# Tuning a minibinder against the VASP WH1 domain

The target was the WH1 domain of dog vasodilator-stimulated phosphoprotein (VASP), a regulator of actin assembly. Its site combined strands and loops bearing aromatic side chains with a charged stretch of helix.

Target sequence: SETVICSSWATVMLYDDSNKRWLPAGTGPQSFSRVQIYHNPTANSFRVVGWKMQPDQQVVINCAIVRGIKYNQATPTFHQWRDARQVWGLNFGSKEDATQFAAAMASALEAL

Starting minibinder, 91 residues: MSKSELQEFLELLKRRLEDITPEFDQTMDQLIKLVKQLFKKDKKIRKLVLQSYGLYDNMKDPKVYKKFKKLFKKLIKRVKKVIDKMPDDNR

The two are predicted to dock like this:
């Protein structure tokens, strides 16, 4: 089964290229999410999973971490990366949350 | 949300206190909104949230900035008190 290697608080954002702006991921009002990195030791795979805490605990990101991902720490509290279809952004609740998540992401990428 | 999840959220609020700057911060706005939603039944928290919104746009004034930080500390203390009264997770 999967283990959690990192747990951070962030709002999950998606880049809207048509309007050149960041929009909240998911439906309904923007809210903070608990964002975690899961490790599947059998498959040696990692993914980012996040869900909004209120009102409905909607899953707003379930994104595989693949080799070669460019994880850009745009500011101390806003990090971004691209997968095949989307540009994801995390606006962290604190600098410490951002640093912890970046370290865990780096560890996951190294282990792949 | 369970008591332990709210305790983790409280720790985030404490960490955020260390990161407060005078500049507008969409993240702070979203944290205050979440506090309002999670603790909507508590009159003291509603009052502190409203007061926080009243100061937030003017934080470049050092007097307003200091007042906001004191208010945010009061908010954290009240949130802790409300969480402490909750039943433990294994019900």
């Amino acid at each position: 089964s999967e283990t959690v290697i990192c747990s951070s608080w962030a709002t999950v954002m998606l880049y809207d290229d048509s309007n050149k702006r960041w929009l909240p991921a998911g439906t309904g009002p923007q809210s903070f999410s608990r964002v975690q990195i899961y490790h599947n030791p059998t498959a040696n795979s990692f993914r980012v999973v996040g869900w909004k805490m209120q009102p409905d605990q909607q899953v707003v990101i379930n994104c595989a971490i693949v080799r070669g991902i460019k994880y850009n720490q745009a500011t101390p509290t806003f990090h971004q990366w691209r997968d095949a279809r989307q540009v994801w952004g995390l606006n962290f609740g604190s600098k410490e949350d951002a640093t912890q998540f970046a370290a865990a992401m780096a560890s996951a990428l190294e282990a792949l | 949300m369970s008591k332990s999840e709210l305790q983790e959220f409280l720790e985030l609020l404490k960490r955020r206190l260390e990161d407060i700057t005078p500049e507008f911060d969409q993240t702070m706005d979203q944290l205050i909104k979440l506090v309002k939603q999670l603790f909507k039944k508590d009159k003291k928290i509603r009052k502190l949230v409203l007061q926080s919104y009243g100061l937030y746009d003017n934080m470049k004034d050092p007097k307003v900035y200091k007042k906001f930080k004191k208010l945010f500390k009061k908010l954290i203390k009240r949130v802790k008190k409300v969480i402490d009264k909750m039943p433990d997770d294994n019900r």

The binder's first two helices faced target W9, F32 and G93, along with the charged target residues R34, K95, E96 and D97. All structures and binding changes were computed, and none was confirmed by measurement. Each candidate was built from and compared with the baseline, the best design up to that point.

## 1. T27→S/L31→I

On binder helix 2, T27 lay against target F32 and G93 and hydrogen-bonded to target N91, while L31 touched target F32. After both mutations, the binder was predicted to bind tighter, and it became the baseline.

S27 bonded to the backbone of target F92, and I31 reached target G93 as well as F32. Either mutation could have been responsible.

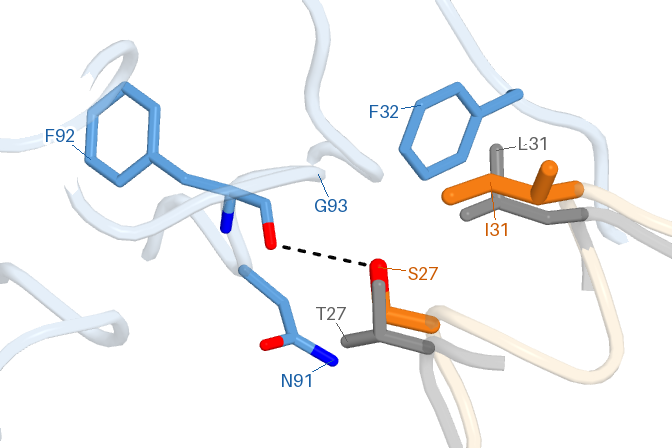
T27→S/L31→I near target F32, N91, F92 and G93, with old side chains gray, new ones orange and target residues blue. Throughout, dashed lines are the polar contacts of just the one model drawn; some don't hold up in repeat predictions, and the text doesn't count them.

## 2. S27→T

This reversal removed the serine bonded to the backbone of target F92. It appeared to have no effect on predicted binding, and the baseline stayed.

T27 regained its original contacts. Since either residue served here, the earlier gain probably came from I31, whose branching may have fitted target F32 better.

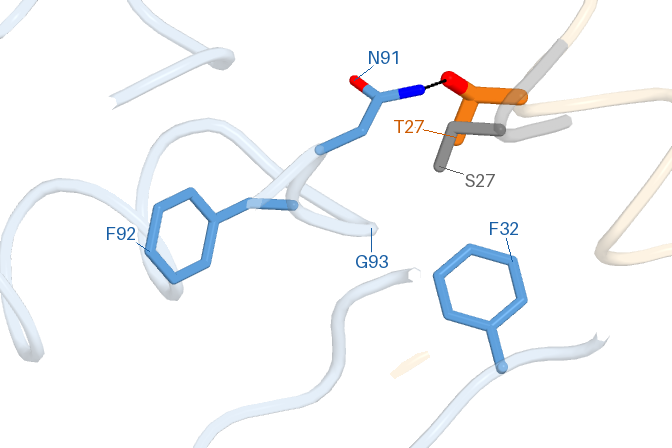
S27→T beside target F32, N91, F92 and G93.

## 3. L12→M/Q30→M

L12, on binder helix 1, touched target W9, F32 and G93. Binder Q30, on helix 2, rested against the target's own Q30 and F32. The pair had essentially no effect on computed binding and was dropped.

M12 kept target W9 and G93 but lost F32, while M30 added target S31. Small gains and losses may have cancelled.

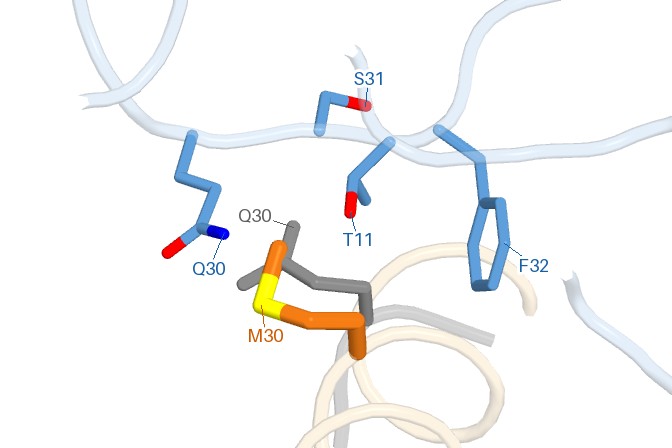
Binder Q30→M beside target T11, Q30, S31 and F32.

## 4. L12→M/S27→T

This candidate replaced the leucine against target W9, F32 and G93 and the serine bonded to target F92. With these mutations, the binder was expected to bind much as before, so the baseline held.

M12 retained all three partners, and T27 touched target F32 and bonded to N91. Both swaps conserved side-chain character, which probably explained the tolerance.

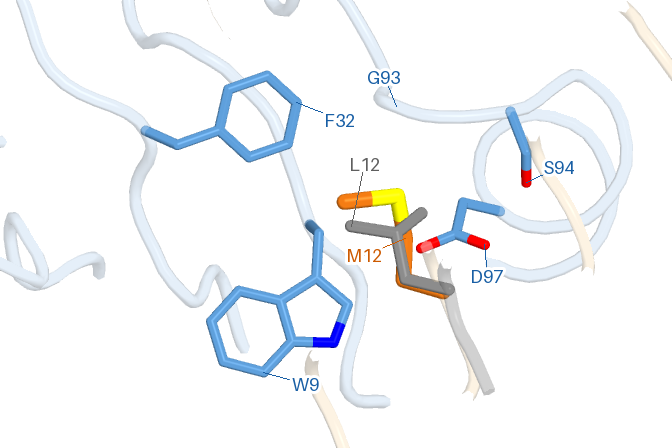
L12→M among target W9, F32, G93, S94 and D97.

## 5. L12→T/Q26→D

Binder L12 contacted both target aromatics, W9 and F32, and binder Q26, on helix 2, hydrogen-bonded to target Q30. The mutations left a far weaker predicted binder, which was discarded.

The complex could not be modelled reliably. Threonine may have been too short and polar to cover the rings, or aspartate too short to keep the bond, but their effects were not separated.

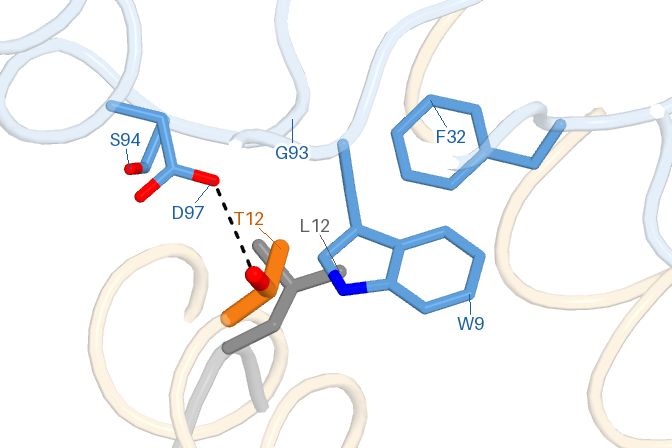
L12→T with target W9, F32, G93, S94 and D97.

## 6. S27→T/L34→E

Binder S27 bonded to target F92, and L34, farther along helix 2, touched target M53. Introducing the pair increased predicted affinity, giving a new baseline.

T27 bonded to target N91 and touched G93. E34 lay against target S31, F32 and M53, and hydrogen-bonded to S31 and the F32 backbone. Because S27→T alone had been neutral, the gain probably required glutamate, whose carbon stem could pack while its carboxylate accepted bonds from the loop.

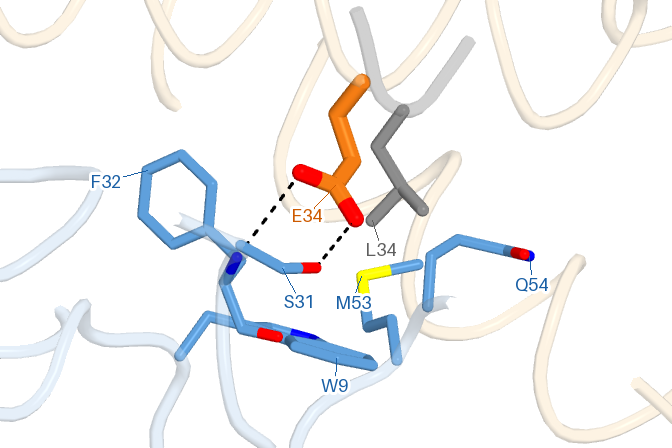
L34→E near target S31, F32, M53 and Q54.

## 7. F9→D

F9, on binder helix 1, sat against target W9 and M53. After F9→D, the binder was predicted to bind far more loosely, so phenylalanine stayed.

No dependable binding geometry emerged. A small charged group was probably a poor substitute for a ring against these nonpolar neighbors, since burying a carboxylate without a partner is costly.

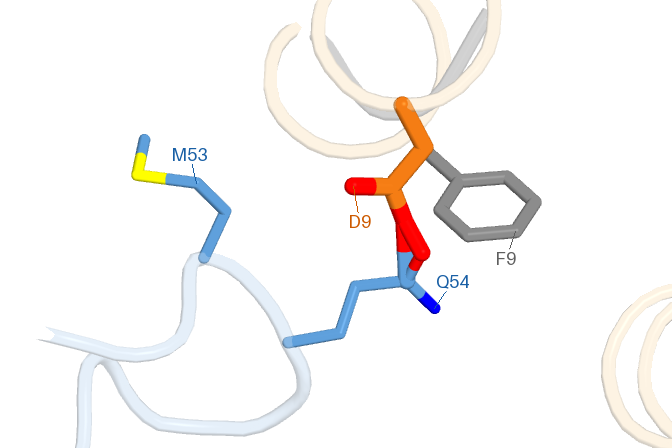
F9→D near target M53 and Q54, with the old binder superimposed on the new pose.

## 8. T27→S

Binder T27 bonded to target N91 and touched G93. T27→S appeared to impair predicted binding and was not kept.

Serine again switched to the backbone of target F92. That exchange had been neutral alongside binder L34, so the switch alone did not explain the loss. E34 may have seated helix 2 in a way that favored threonine, a reason to retest a position after its surroundings change.

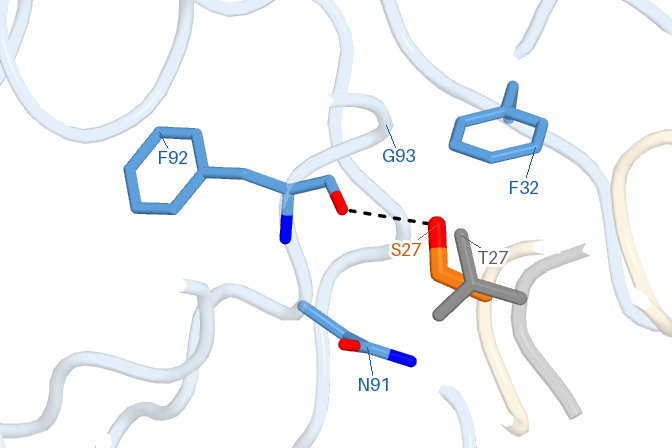
T27→S beside target F32, N91, F92 and G93.

## 9. E5→S/R15→N

On binder helix 1, E5 formed a salt bridge with target R34 and a hydrogen bond with Q57. Binder R15 lay against target E96 and paired with D97. The mutations had no clear effect on computed binding, and the baseline stood.

S5 only grazed target W9, while N15 still touched target E96. Both salt bridges seemed dispensable, perhaps because water competes well for such charges and binder E8 still engaged target R34.

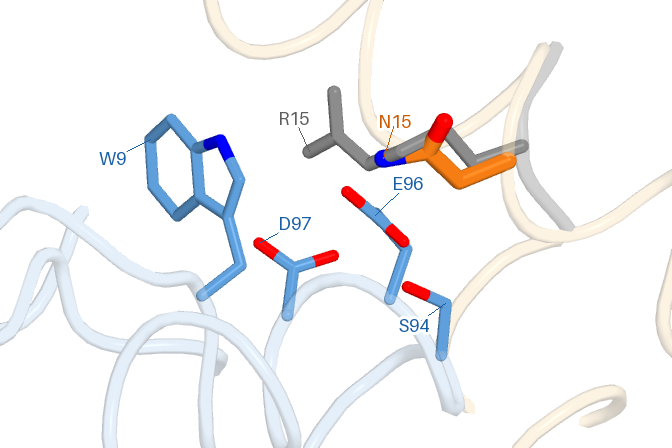
R15→N near target W9, S94, E96 and D97.

## 10. R15→Y

Here the arginine contacting target E96 and D97 was changed alone. With R15→Y, the binder was expected to bind less avidly, so arginine remained.

Y15 touched target E96 without bridging to D97. Asparagine had also lost that bridge in a candidate that suffered no penalty, so the likelier problem was a bulky, rigid ring beside the acidic helix.

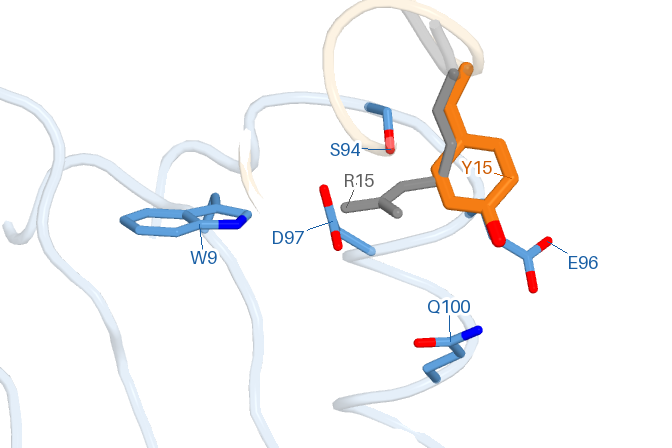
R15→Y near target S94, E96, D97 and Q100.

## 11. E8→W/R15→I

E8, on binder helix 1, paired with target R34 and made a backbone hydrogen bond to target W9. Binder R15 contacted target E96 and D97. The mutations left a much weaker binder in the prediction, and neither was retained.

The binder's placement was too uncertain to read contacts. Putting hydrophobic groups opposite charged residues was a plausible cause, though neither mutation was isolated.

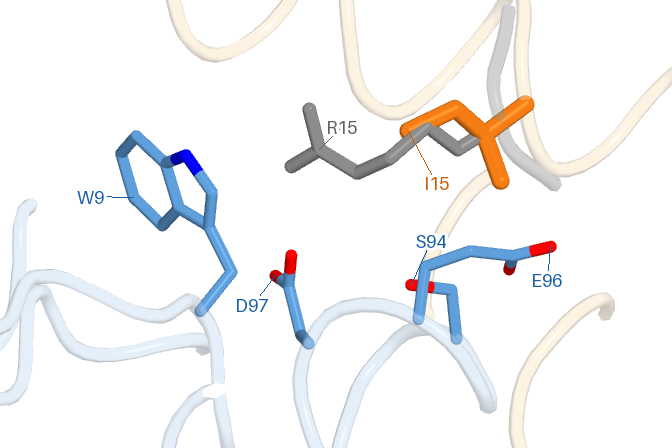
R15→I with target W9, S94, E96 and D97.

## 12. Q30→E/E34→N

Binder Q30 hydrogen-bonded to the side chain and backbone of target Q30, while binder E34 engaged target S31, F32 and M53. Introducing the pair sharply decreased predicted affinity, and the baseline was unchanged.

E30 kept its packing but lost its hydrogen bonds, N34 held only the bond to target S31, and binder T27 released target N91. Glutamate lacks glutamine's donor group and asparagine has less reach than glutamate, so both may have helped unravel this network.

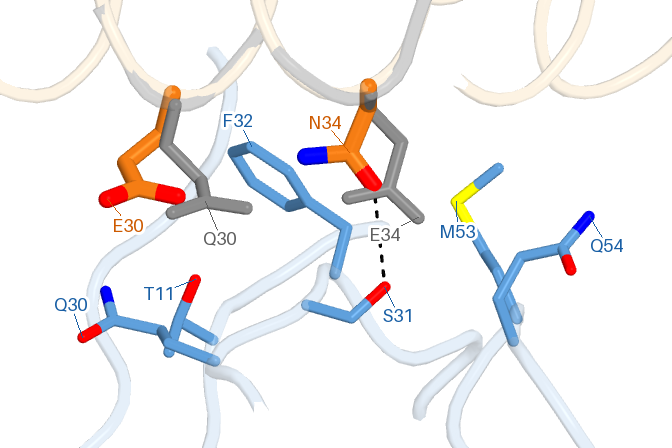
Binder Q30→E/E34→N beside target Q30, S31, F32 and M53.

## 13. E8→Y/D19→Y

Binder E8 engaged target R34 and W9. D19, later in binder helix 1, touched target K95 and bonded to its backbone. After both mutations, the binder was predicted to bind much more loosely and was set aside.

Y8 lay against target R34, and Y19 against target T77 and K95, but the polar bonds at both positions vanished. Binder E18 also came close to the like-charged target E96. Ring packing apparently could not offset these combined costs.

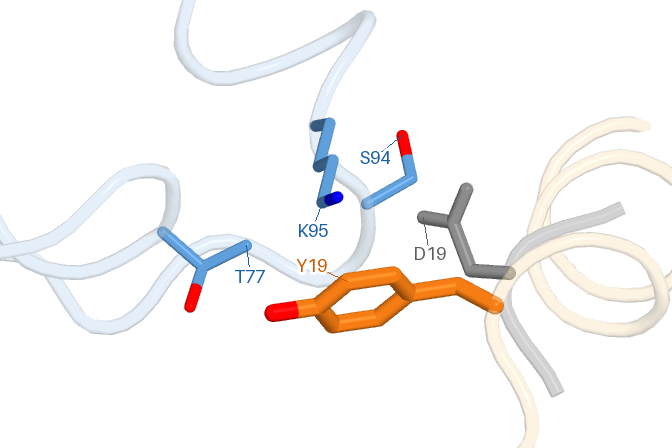
D19→Y near target T77, S94 and K95.

## 14. L12→M

In this baseline, binder L12 touched target W9 and G93. L12→M appeared to improve predicted binding and was carried forward.

M12 kept the same partners, while binder F9 gained contact with target F32. Flexible methionine may have let that ring settle better. The mutation had brought no net gain in two earlier pairings, so its benefit probably depended on context, possibly on binder E34.

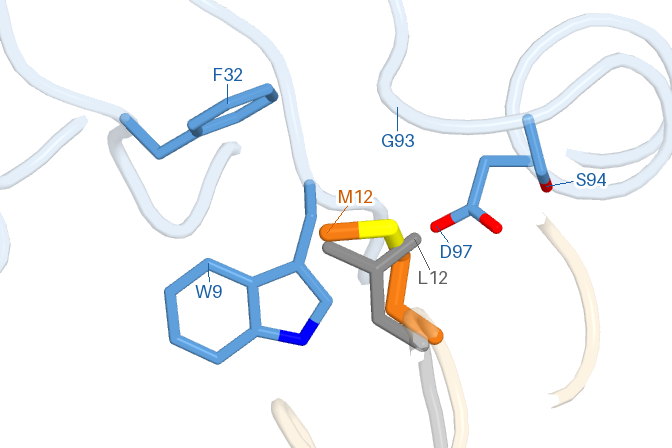
L12→M among target W9, F32, G93, S94 and D97.

## What the target favored

Candidate 14 was the best design. It carried L12→M/L31→I/L34→E, had a confidently modelled interface and was predicted to bind far better than the start.

Final sequence: MSKSELQEFLEMLKRRLEDITPEFDQTMDQIIKEVKQLFKKDKKIRKLVLQSYGLYDNMKDPKVYKKFKKLFKKLIKRVKKVIDKMPDDNR

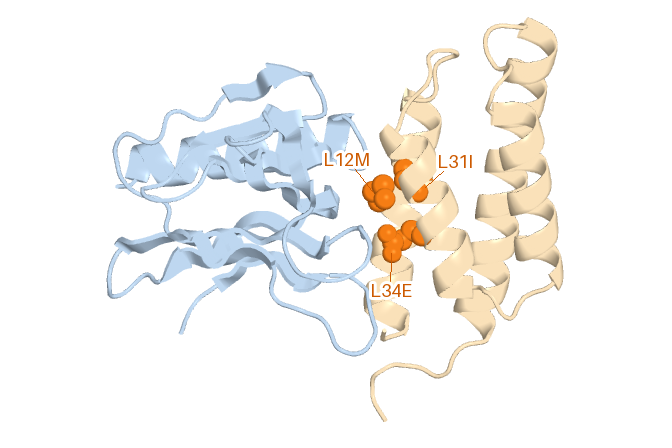
The final complex, with the target pale blue, the binder pale orange and the side chains of L12→M/L31→I/L34→E as orange spheres.

The predictions favored nonpolar cover over target W9, F32, M53 and G93, supplied by the binder's aromatic F9, flexible M12 and branched I31. They also favored well-matched polar groups on helix 2: a long acidic E34 for the target S31–F32 loop, an amide at position 30 for target Q30 and, with E34 present, threonine at 27 for target N91. On helix 1, the acidic E8 and D19 seemed worth keeping for target R34 and the K95 backbone, although each was changed only in double mutants.

Binder positions 5 and 15 tolerated smaller polar residues together. The predictions disfavored aspartate at 9 and tyrosine at 15, as well as paired mutations that shortened 12 and 26, broke the hydrogen bonds at 30 and 34, or traded helix 1 charges for bulky hydrophobic side chains.